The target is a putative Fis-like DNA-binding protein from Pseudomonadota, or possibly one domain of it. The site is mostly helical, mixing hydrophobic and charged side chains, and includes an acidic loop.

Target sequence: MGLKELVRKHIDQYFEELDGEIPQDLYELAVGQVEHALLEATLHQSNNNQSRAAEMLGISRGTLRTRMKLFGLLS

Starting antibody Fv: VH: QVQLVQSGAEVKKPGASVKVSCKASGYGSTSYLIHWVRQAPGQGLEYMGWISSNSGRTNYAQKFQGRVTMTRDTSISTVYMEVRRLRSDDTAVYYCATTLLFDDVWGQGTLVTVSS VL: DIVMTQSPSSLSASVGDRVTITCRASQNINDNLHWYQHEPGKAPKLLIYAADILQGGVTSRFSGSGSGTDFTLTISTLQPEDFATYYCLQFYKKKGTFGGGTKVDIK

Here is the predicted structure of the unmutated complex.
Amino acid sequence: MGLKELVRKHIDQYFEELDGEIPQDLYELAVGQVEHALLEATLHQSNNNQSRAAEMLGISRGTLRTRMKLFGLLS
Amino acid sequence: QVQLVQSGAEVKKPGASVKVSCKASGYGSTSYLIHWVRQAPGQGLEYMGWISSNSGRTNYAQKFQGRVTMTRDTSISTVYMEVRRLRSDDTAVYYCATTLLFDDVWGQGTLVTVSS
Amino acid sequence: DIVMTQSPSSLSASVGDRVTITCRASQNINDNLHWYQHEPGKAPKLLIYAADILQGGVTSRFSGSGSGTDFTLTISTLQPEDFATYYCLQFYKKKGTFGGGTKVDIK
């Protein structure tokens, strides 16, 4: 099963379980979880070298650190 | 890393009430639905109901309708589950849980003992 | 109320065995069936979401199948860490019901 189909199935089930409740912040809920995992995995591959992780991600180190703060990945 | 942290164990007498708290913390800690589940000694898991941490709406399993009340305090990201008119067969470990779309998070459980 | 009939209630198996656990719903619940592992002293752990979706971080030894009323959890190659009680949960139209549980003892 591909990633797109998996995400669609999770979203479909989520709405079915809500049965008429209106979710708020669904974009942040879904995309934030993916981004958190991406940052963690890339930091692991770079042995926590933020400059190297930023290069792998194609973003500035400053942007990376801002996103890391959101997820509690800065110590 | 969303965590659900529950209040501590309680000992109650029959006829009393108990109110268990469940505090969400971490990124995305305002969970949408908080479910409550219990397990009595030697028994299986039993579903109790849910509260929307966002709207405050509730849904109670039929067995608990009329005895259970779920509430929330959004200022401290906490939901509460209260069981009234306790009986000895309400002795159980009570869990809160939530689905964060792709994750499933459970509290550590709260033992409630009902004895004379 | 939707009744979930789970079987067997207990089983013993050897490391390496294929284990199959079933749940039957009293009415059609589409794919609203989830499988949990529960070890004494720990919170329940979600294994399979919506009948057949393997939860992230769960070993691929676990798989789920079925829809409608009949559902199956399979452990392809039983390992020592799989000693636990397993539950199905249906959550059709905002109301949940657990099956009675299956205790798996490893010989």
């Amino acid at each position: 099963m591909g990633l797109k189909e998996l995400v669609r199935k999770h979203i479909d089930q989520y709405f079915e379980e809500l049965d008429g409740e209106i979710p708020q912040d669904l974009y942040e809920l879904a995309v934030g979880q993916v981004e958190h995992a991406l940052l963690e995995a890339t930091l692991h591959q770079s042995n926590n070298n933020q400059s190297r992780a930023a290069e792998m991600l194609g973003i500035s180190r400053g942007t990376l650190r801002t996103r890391m703060k959101l997820f509690g990945l800065l110590s | 890393q969303v965590q659900l942290v529950q209040s501590g164990a309680e000992v109650k007498k029959p006829g009393a009430s108990v109110k268990v708290s469940c505090k969400a913390s971490g990124y995305g800690s305002t969970s949408y639905l908080i479910h409550w589940v219990r397990q009595a000694p030697g028994q299986g898991l039993e579903y109790m109901g849910w509260i929307s941490s966002n709207s405050g709406r509730t849904n109670y399993a039929q067995k608990f309708q009329g005895r259970v009340t779920m509430t929330r305090d959004t200022s401290i990201s906490t939901v509460y589950m209260e069981v009234r008119r306790l009986r000895s067969d309400d002795t159980a470990v009570y869990y809160c849980a939530t689905t964060l779309l792709f994750d499933d998070v459970w509290g550590q459980g709260t033992l409630v003992t009902v004895s004379s | 109320d939707i009744v979930m009939t789970q079987s067997p209630s207990s089983l013993s198996a050897s490391v390496g065995d294929r284990v199959t656990i079933t749940c039957r719903a009293s009415q059609n619940i589409n794919d609203n069936l989830h499988w949990y592992q529960h070890e004494p002293g720990k919170a329940p752990k979600l294994l399979i979401y919506a009948a057949d979706i393997l939860q992230g971080g769960v070993t691929s030894r676990f798989s789920g199948s079925g829809s409608g009323t009949d559902f199956t959890l399979t452990i392809s190659t039983l390992q020592p860490e799989d000693f636990a009680t397993y539950y199905c949960l249906q959550f059709y139209k905002k109301k949940g019901t657990f099956g009675g549980g299956t205790k798996v003892d490893i010989k």

Nothing here comes from an experiment: a model predicts every structure and every effect on binding. Numbering is sequential along each chain. Antibody residues are marked heavy or light, and unmarked residues belong to the target.

At the start, heavy L101 and F102 in CDR-H3 lie against the helices bearing H10 and A30, while the light chain runs along K9, Q13 and E17. Each candidate is compared with the baseline, the best design so far.

The first candidate combines heavy Y32H, heavy L101I and light K93R, and comes out ahead in the prediction. In CDR-H1, heavy Y32 only grazes the target, whereas histidine hydrogen-bonds to Y14 and packs against L29. Heavy I101 loses a backbone hydrogen bond to H10 but keeps the hydrophobic contacts and reaches L26. Light R93 finds no stable partner. Closer packing may explain the gain, though no mutation is isolated. All three enter the baseline.

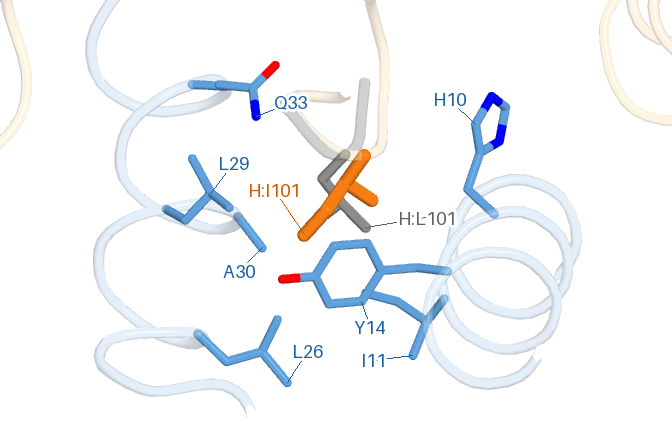
Heavy L101I near I11, Y14, L26 and L29, with the old side chain gray, the new one orange and target residues blue. Only one of the repeated predictions is pictured each time, with dashes for its possible hydrogen bonds; the text goes by what most predictions agree on, which may be fewer bonds.

Heavy S31R with light D31N and I53F is predicted to diminish binding. Heavy S31 hydrogen-bonds to the Q24 backbone, while arginine only brushes that region. Light position 31 has little contact either way. In CDR-L2, light F53 reaches M1 but gives up L6 and H10, and the salt bridge from light D52 to K9 disappears. The flat ring may fit this helix less well than isoleucine.

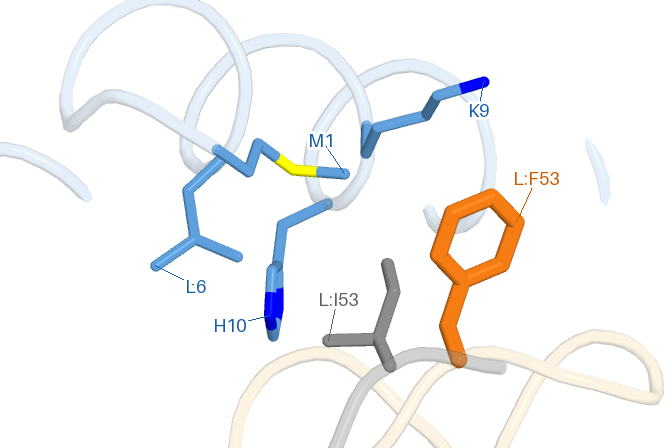
Light I53F beside M1, L6, K9 and H10.

Heavy S31Y, alone, is predicted to be harmless but brings no gain, so the baseline stands. Tyrosine abandons Q24 and finds nothing in its place, suggesting that the serine's hydrogen bond is dispensable.

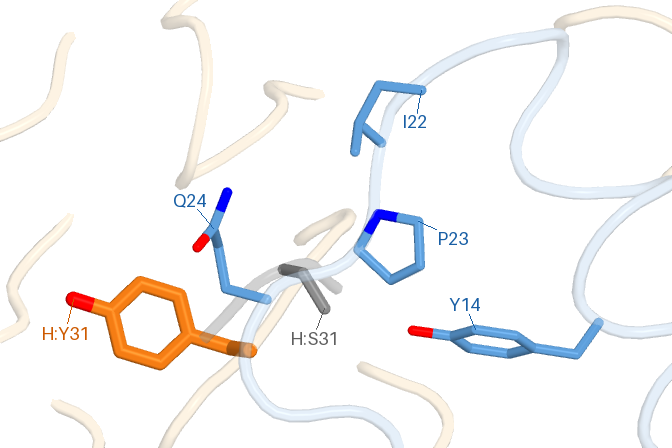
Heavy S31Y near Y14, I22, P23 and Q24.

Next come heavy I101L, heavy D104T and light N32S, which together are level by the score and are not kept. Leucine covers much the same hydrophobic patch as its isomer, and heavy position 104 has no lasting contact with either side chain. In CDR-L1, light S32 retains the hydrogen bond to Q13 but loses the one to E16.

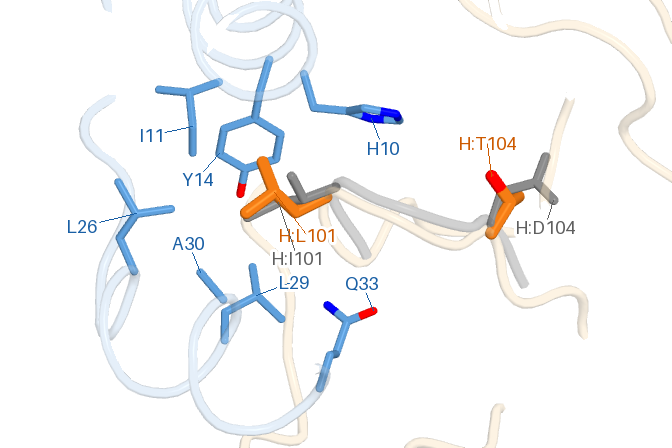
Heavy I101L and D104T, shown with I11, Y14, L26, L29 and A30.

With heavy H32Y, heavy L100N and light D52Y, the candidate falls far behind in the prediction. Heavy Y32 turns from Y14 and L29 toward P23 and Q24. Heavy N100 touches Y14 but loses L29 and the backbone bond to Q33, while heavy I101 slips off I11 and A30. Light Y52, being uncharged, cannot keep the salt bridge to K9. Any of these losses could contribute.

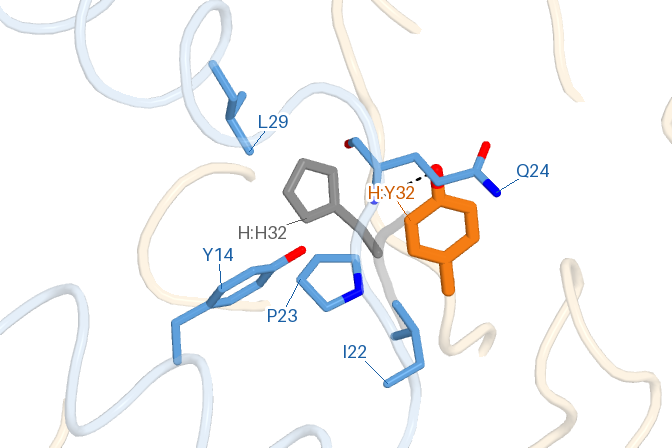
Heavy H32Y among Y14, P23, Q24 and L29.

The single mutation heavy F102Y is predicted to be very harmful. The phenylalanine packs against V7, H10, A30 and Q33; with tyrosine, the model cannot place the antibody with confidence. Only a hydroxyl has been added, so a reasonable inference is that this spot lacks room for it or a partner to satisfy it.

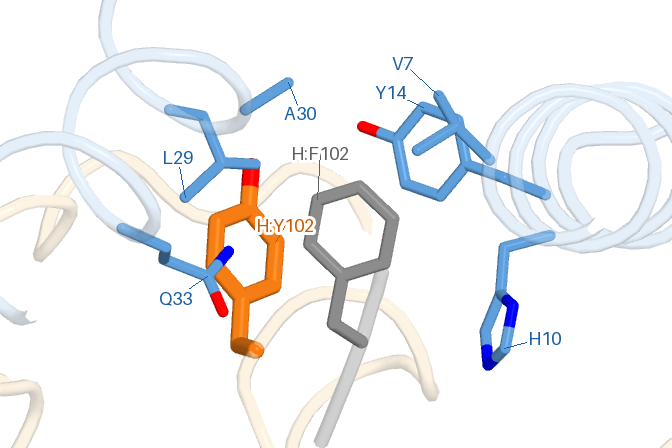
Heavy F102Y laid onto the earlier design's pose, near V7, H10, A30 and Q33.

Heavy S29D, S52T and F102L together are far inferior by the score. Again no reliable binding arrangement emerges, so new contacts cannot be read. In the baseline, heavy S29 has no steady partner and heavy S52, in CDR-H2, hydrogen-bonds to E21. Losing the ring at heavy position 102 is a plausible cause, but the other mutations may share the blame.

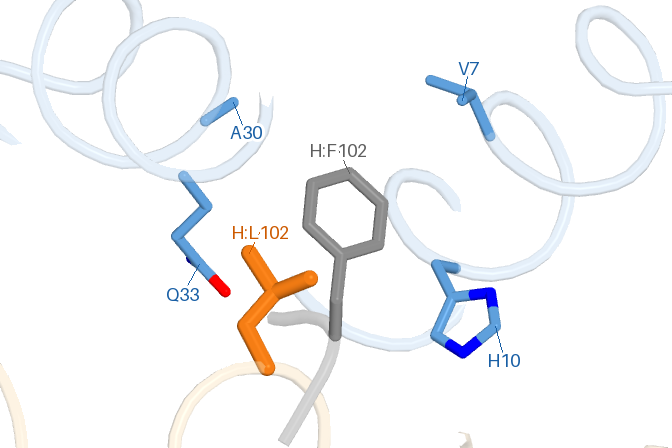
Heavy F102L laid onto the earlier design's pose, beside V7, H10, A30 and Q33.

For heavy I101A, the model predicts diminished binding. Alanine still touches Y14 but no longer reaches I11, L26, L29 or A30, and neighboring heavy F102 loses V7. New hydrogen bonds to H10 and E17 apparently cannot repay the lost hydrophobic burial.

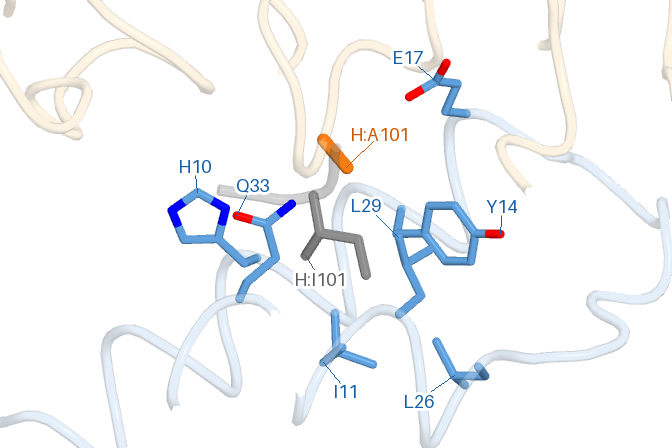
Heavy I101A near I11, Y14, E17, L26 and L29.

Heavy Y27W, T99R and L100R are jointly predicted to boost binding and become part of the baseline. Heavy Y27 has no steady contact by this stage, whereas tryptophan hydrogen-bonds to E28 and spreads across L29, G32, Q33, L70 and F71. Heavy R99 trades packing on Y14 for glancing contacts, and heavy R100 rests against Q33. That glutamine also gains hydrogen bonds from heavy D103 and the backbone of heavy I101 and F102. Both the broad ring and this polar network could help.

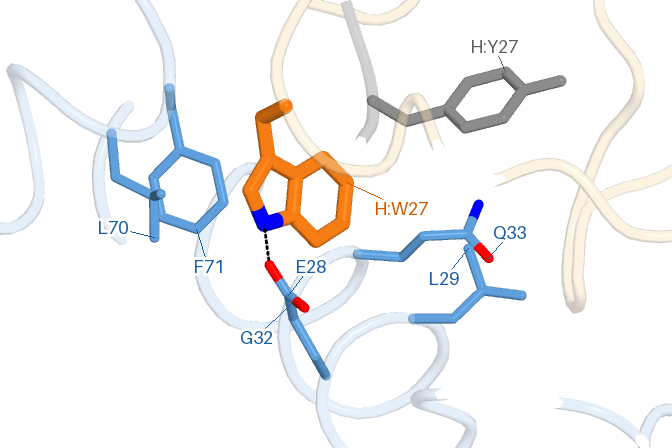
Heavy Y27W beside E28, L29, G32, Q33, L70 and F71.

Reversing one of these, heavy W27Y, makes little difference to the prediction, and tryptophan stays. Tyrosine covers less surface but now packs against E28, L70 and F71. Either ring seems adequate here, so tryptophan alone is unlikely to explain the preceding gain.

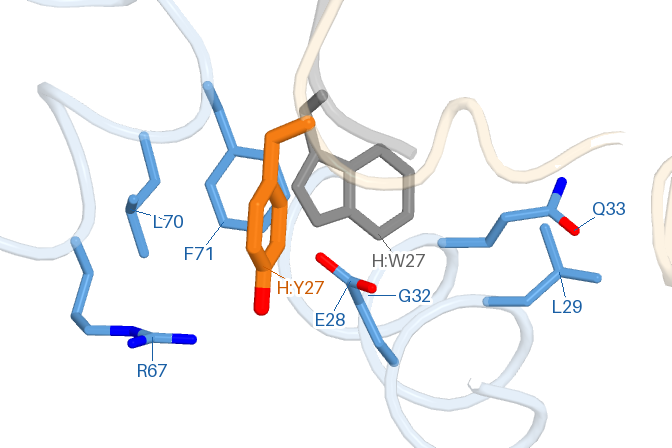
Heavy W27Y near E28, G32, L70 and F71.

Light N32S, this time alone, is predicted to be helpful and is carried forward. Both side chains hydrogen-bond to Q13, so the local contacts do not explain the result. Farther away, heavy R57 gains a salt bridge to D19 and heavy R99 packs against E17, perhaps because the antibody settles differently. The same mutation was part of a neutral candidate earlier, a reminder that context can matter.

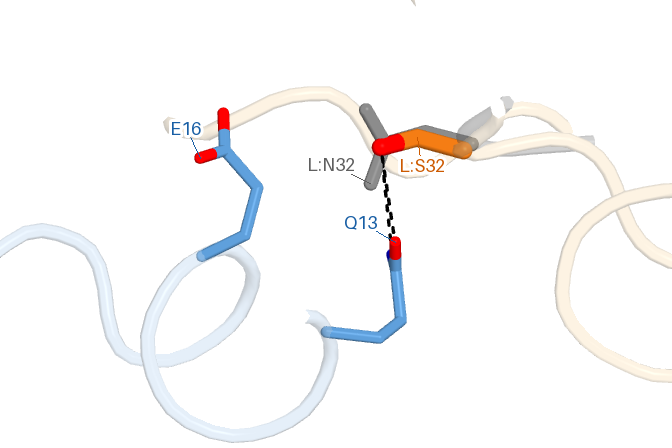
Light N32S beside Q13 and E16.

A candidate with heavy W27N, light S32Q and light R93V comes out behind in the prediction. Heavy N27 hydrogen-bonds to the backbone of K69 and L70 but leaves most of the ring's surface uncovered. Light Q32 touches Q13 without hydrogen-bonding to it. In CDR-L3, light V93 gives up the salt bridge that arginine now makes with E16. The cost cannot be assigned to one mutation.

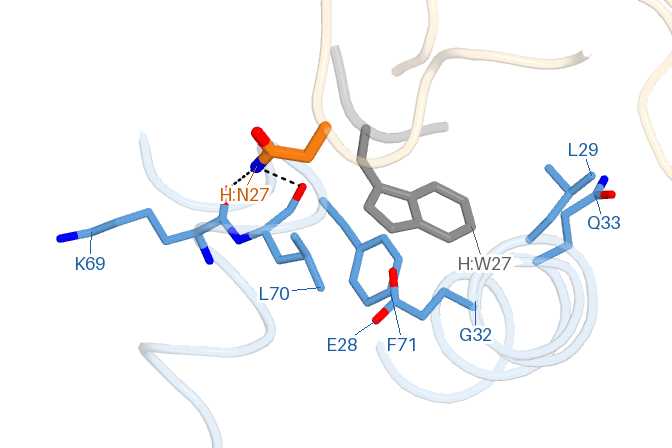
Heavy W27N near E28, L29, K69, L70 and F71.

Combining heavy S55V, N59S and I101L is predicted to diminish binding sharply. Valine has no hydroxyl to keep the hydrogen bond from heavy S55 to E21, and heavy W50 and S52 also lose their packing there. Heavy position 59 contributes little contact before or after. Heavy L101 keeps most of the hydrophobic patch but loses L26 and its backbone hydrogen bonds. Since leucine was tolerated earlier, the loosened hold on E21 is the likelier cause.

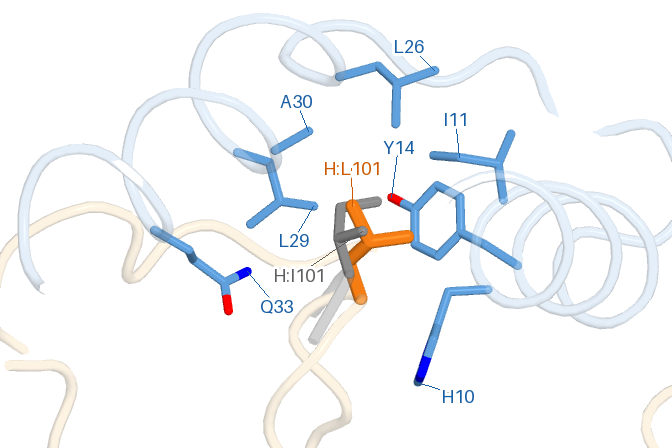
Heavy I101L among H10, I11, Y14, L26, L29 and A30.

Heavy H32F, heavy F102V and light R93K make a candidate that is much inferior by the score. Heavy H32 now packs against L18, P23 and Q24 and hydrogen-bonds to the Q24 backbone; phenylalanine has no polar ring atom for that bond and scarcely touches L18. Heavy V102 keeps H10 and Q33 but falls short of V7 and A30. Light K93 retains the charge yet loses the bridge to E16. The result fits a need for phenylalanine at heavy position 102 without isolating it.

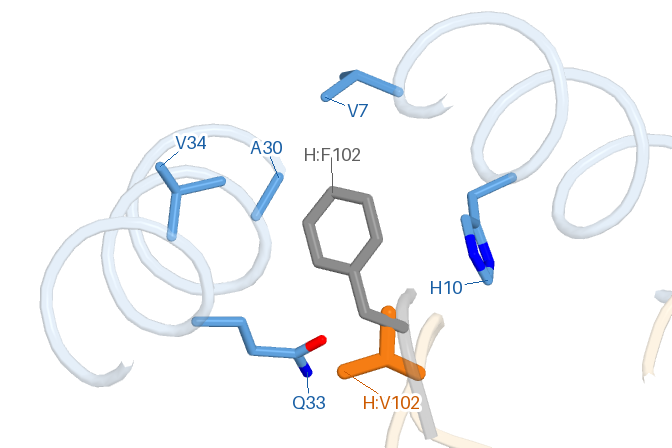
Heavy F102V near V7, H10, A30, Q33 and V34.

The prediction rates heavy G28F, H32Q and R57T as harmful. Heavy F28 finds no lasting partner, and heavy Q32 loses the histidine's hold on L18, P23 and Q24. Heavy T57, short and neutral, forfeits the salt bridges to D19 and E21. Weaker attachment to this loop is a plausible explanation.

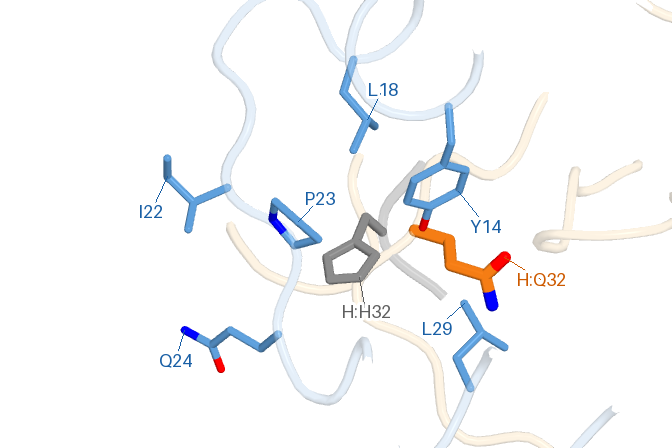
Heavy H32Q near Y14, L18, P23, Q24 and L29.

Light R93Q leaves the prediction about even, and arginine is retained. Glutamine gives up the salt bridge to E16 but hydrogen-bonds to it through its own backbone, suggesting that positive charge is optional here.

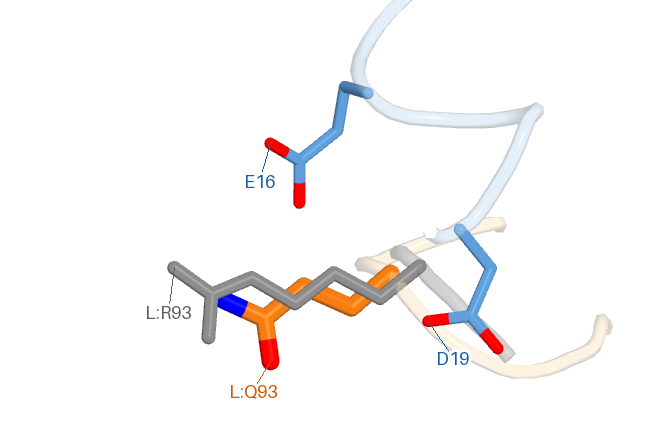
Light R93Q beside E16 and D19.

The best design overall carries heavy Y27W, Y32H, T99R, L100R and L101I, plus light N32S and K93R. It comes out far ahead of the start in the prediction, with moderate confidence in the modelled interface.

Final sequence: VH: QVQLVQSGAEVKKPGASVKVSCKASGWGSTSHLIHWVRQAPGQGLEYMGWISSNSGRTNYAQKFQGRVTMTRDTSISTVYMEVRRLRSDDTAVYYCATRRIFDDVWGQGTLVTVSS VL: DIVMTQSPSSLSASVGDRVTITCRASQNINDSLHWYQHEPGKAPKLLIYAADILQGGVTSRFSGSGSGTDFTLTISTLQPEDFATYYCLQFYRKKGTFGGGTKVDIK

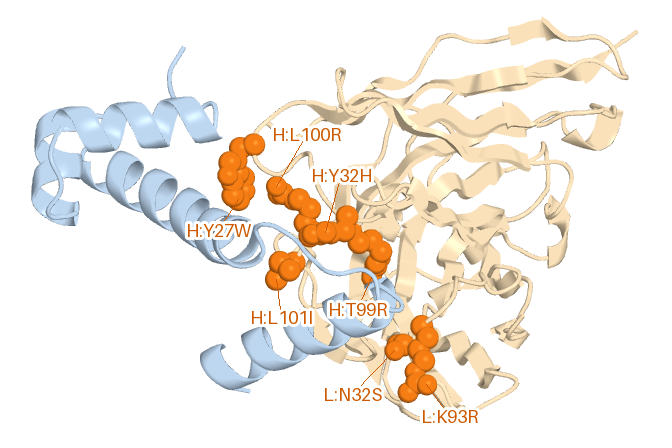
The whole final complex, with the target pale blue, the antibody pale orange and side chains that differ from the start as orange spheres.

Above all, the predictions favor a well-filled hydrophobic center: phenylalanine at heavy position 102 against V7, H10, A30 and Q33, and isoleucine or leucine at heavy position 101 against I11, Y14 and L29. Single mutations argue against adding a hydroxyl to the former or trimming the latter to alanine. At heavy position 27, either tryptophan or tyrosine serves to cover L70 and F71.

Around this center, they favor a small serine at light position 32 beside Q13. With less certainty, because these positions changed in groups, they favor heavy H32 near Q24, heavy R99 and R100 near E17 and Q33, heavy S52, S55 and R57 at the acidic D19 and E21 loop, and light D52 and I53 at K9. Heavy position 31 and light position 93 appear more forgiving. The changes to avoid are those that hollow out the center or strip hydrogen bonds and complementary charge from the acidic loop.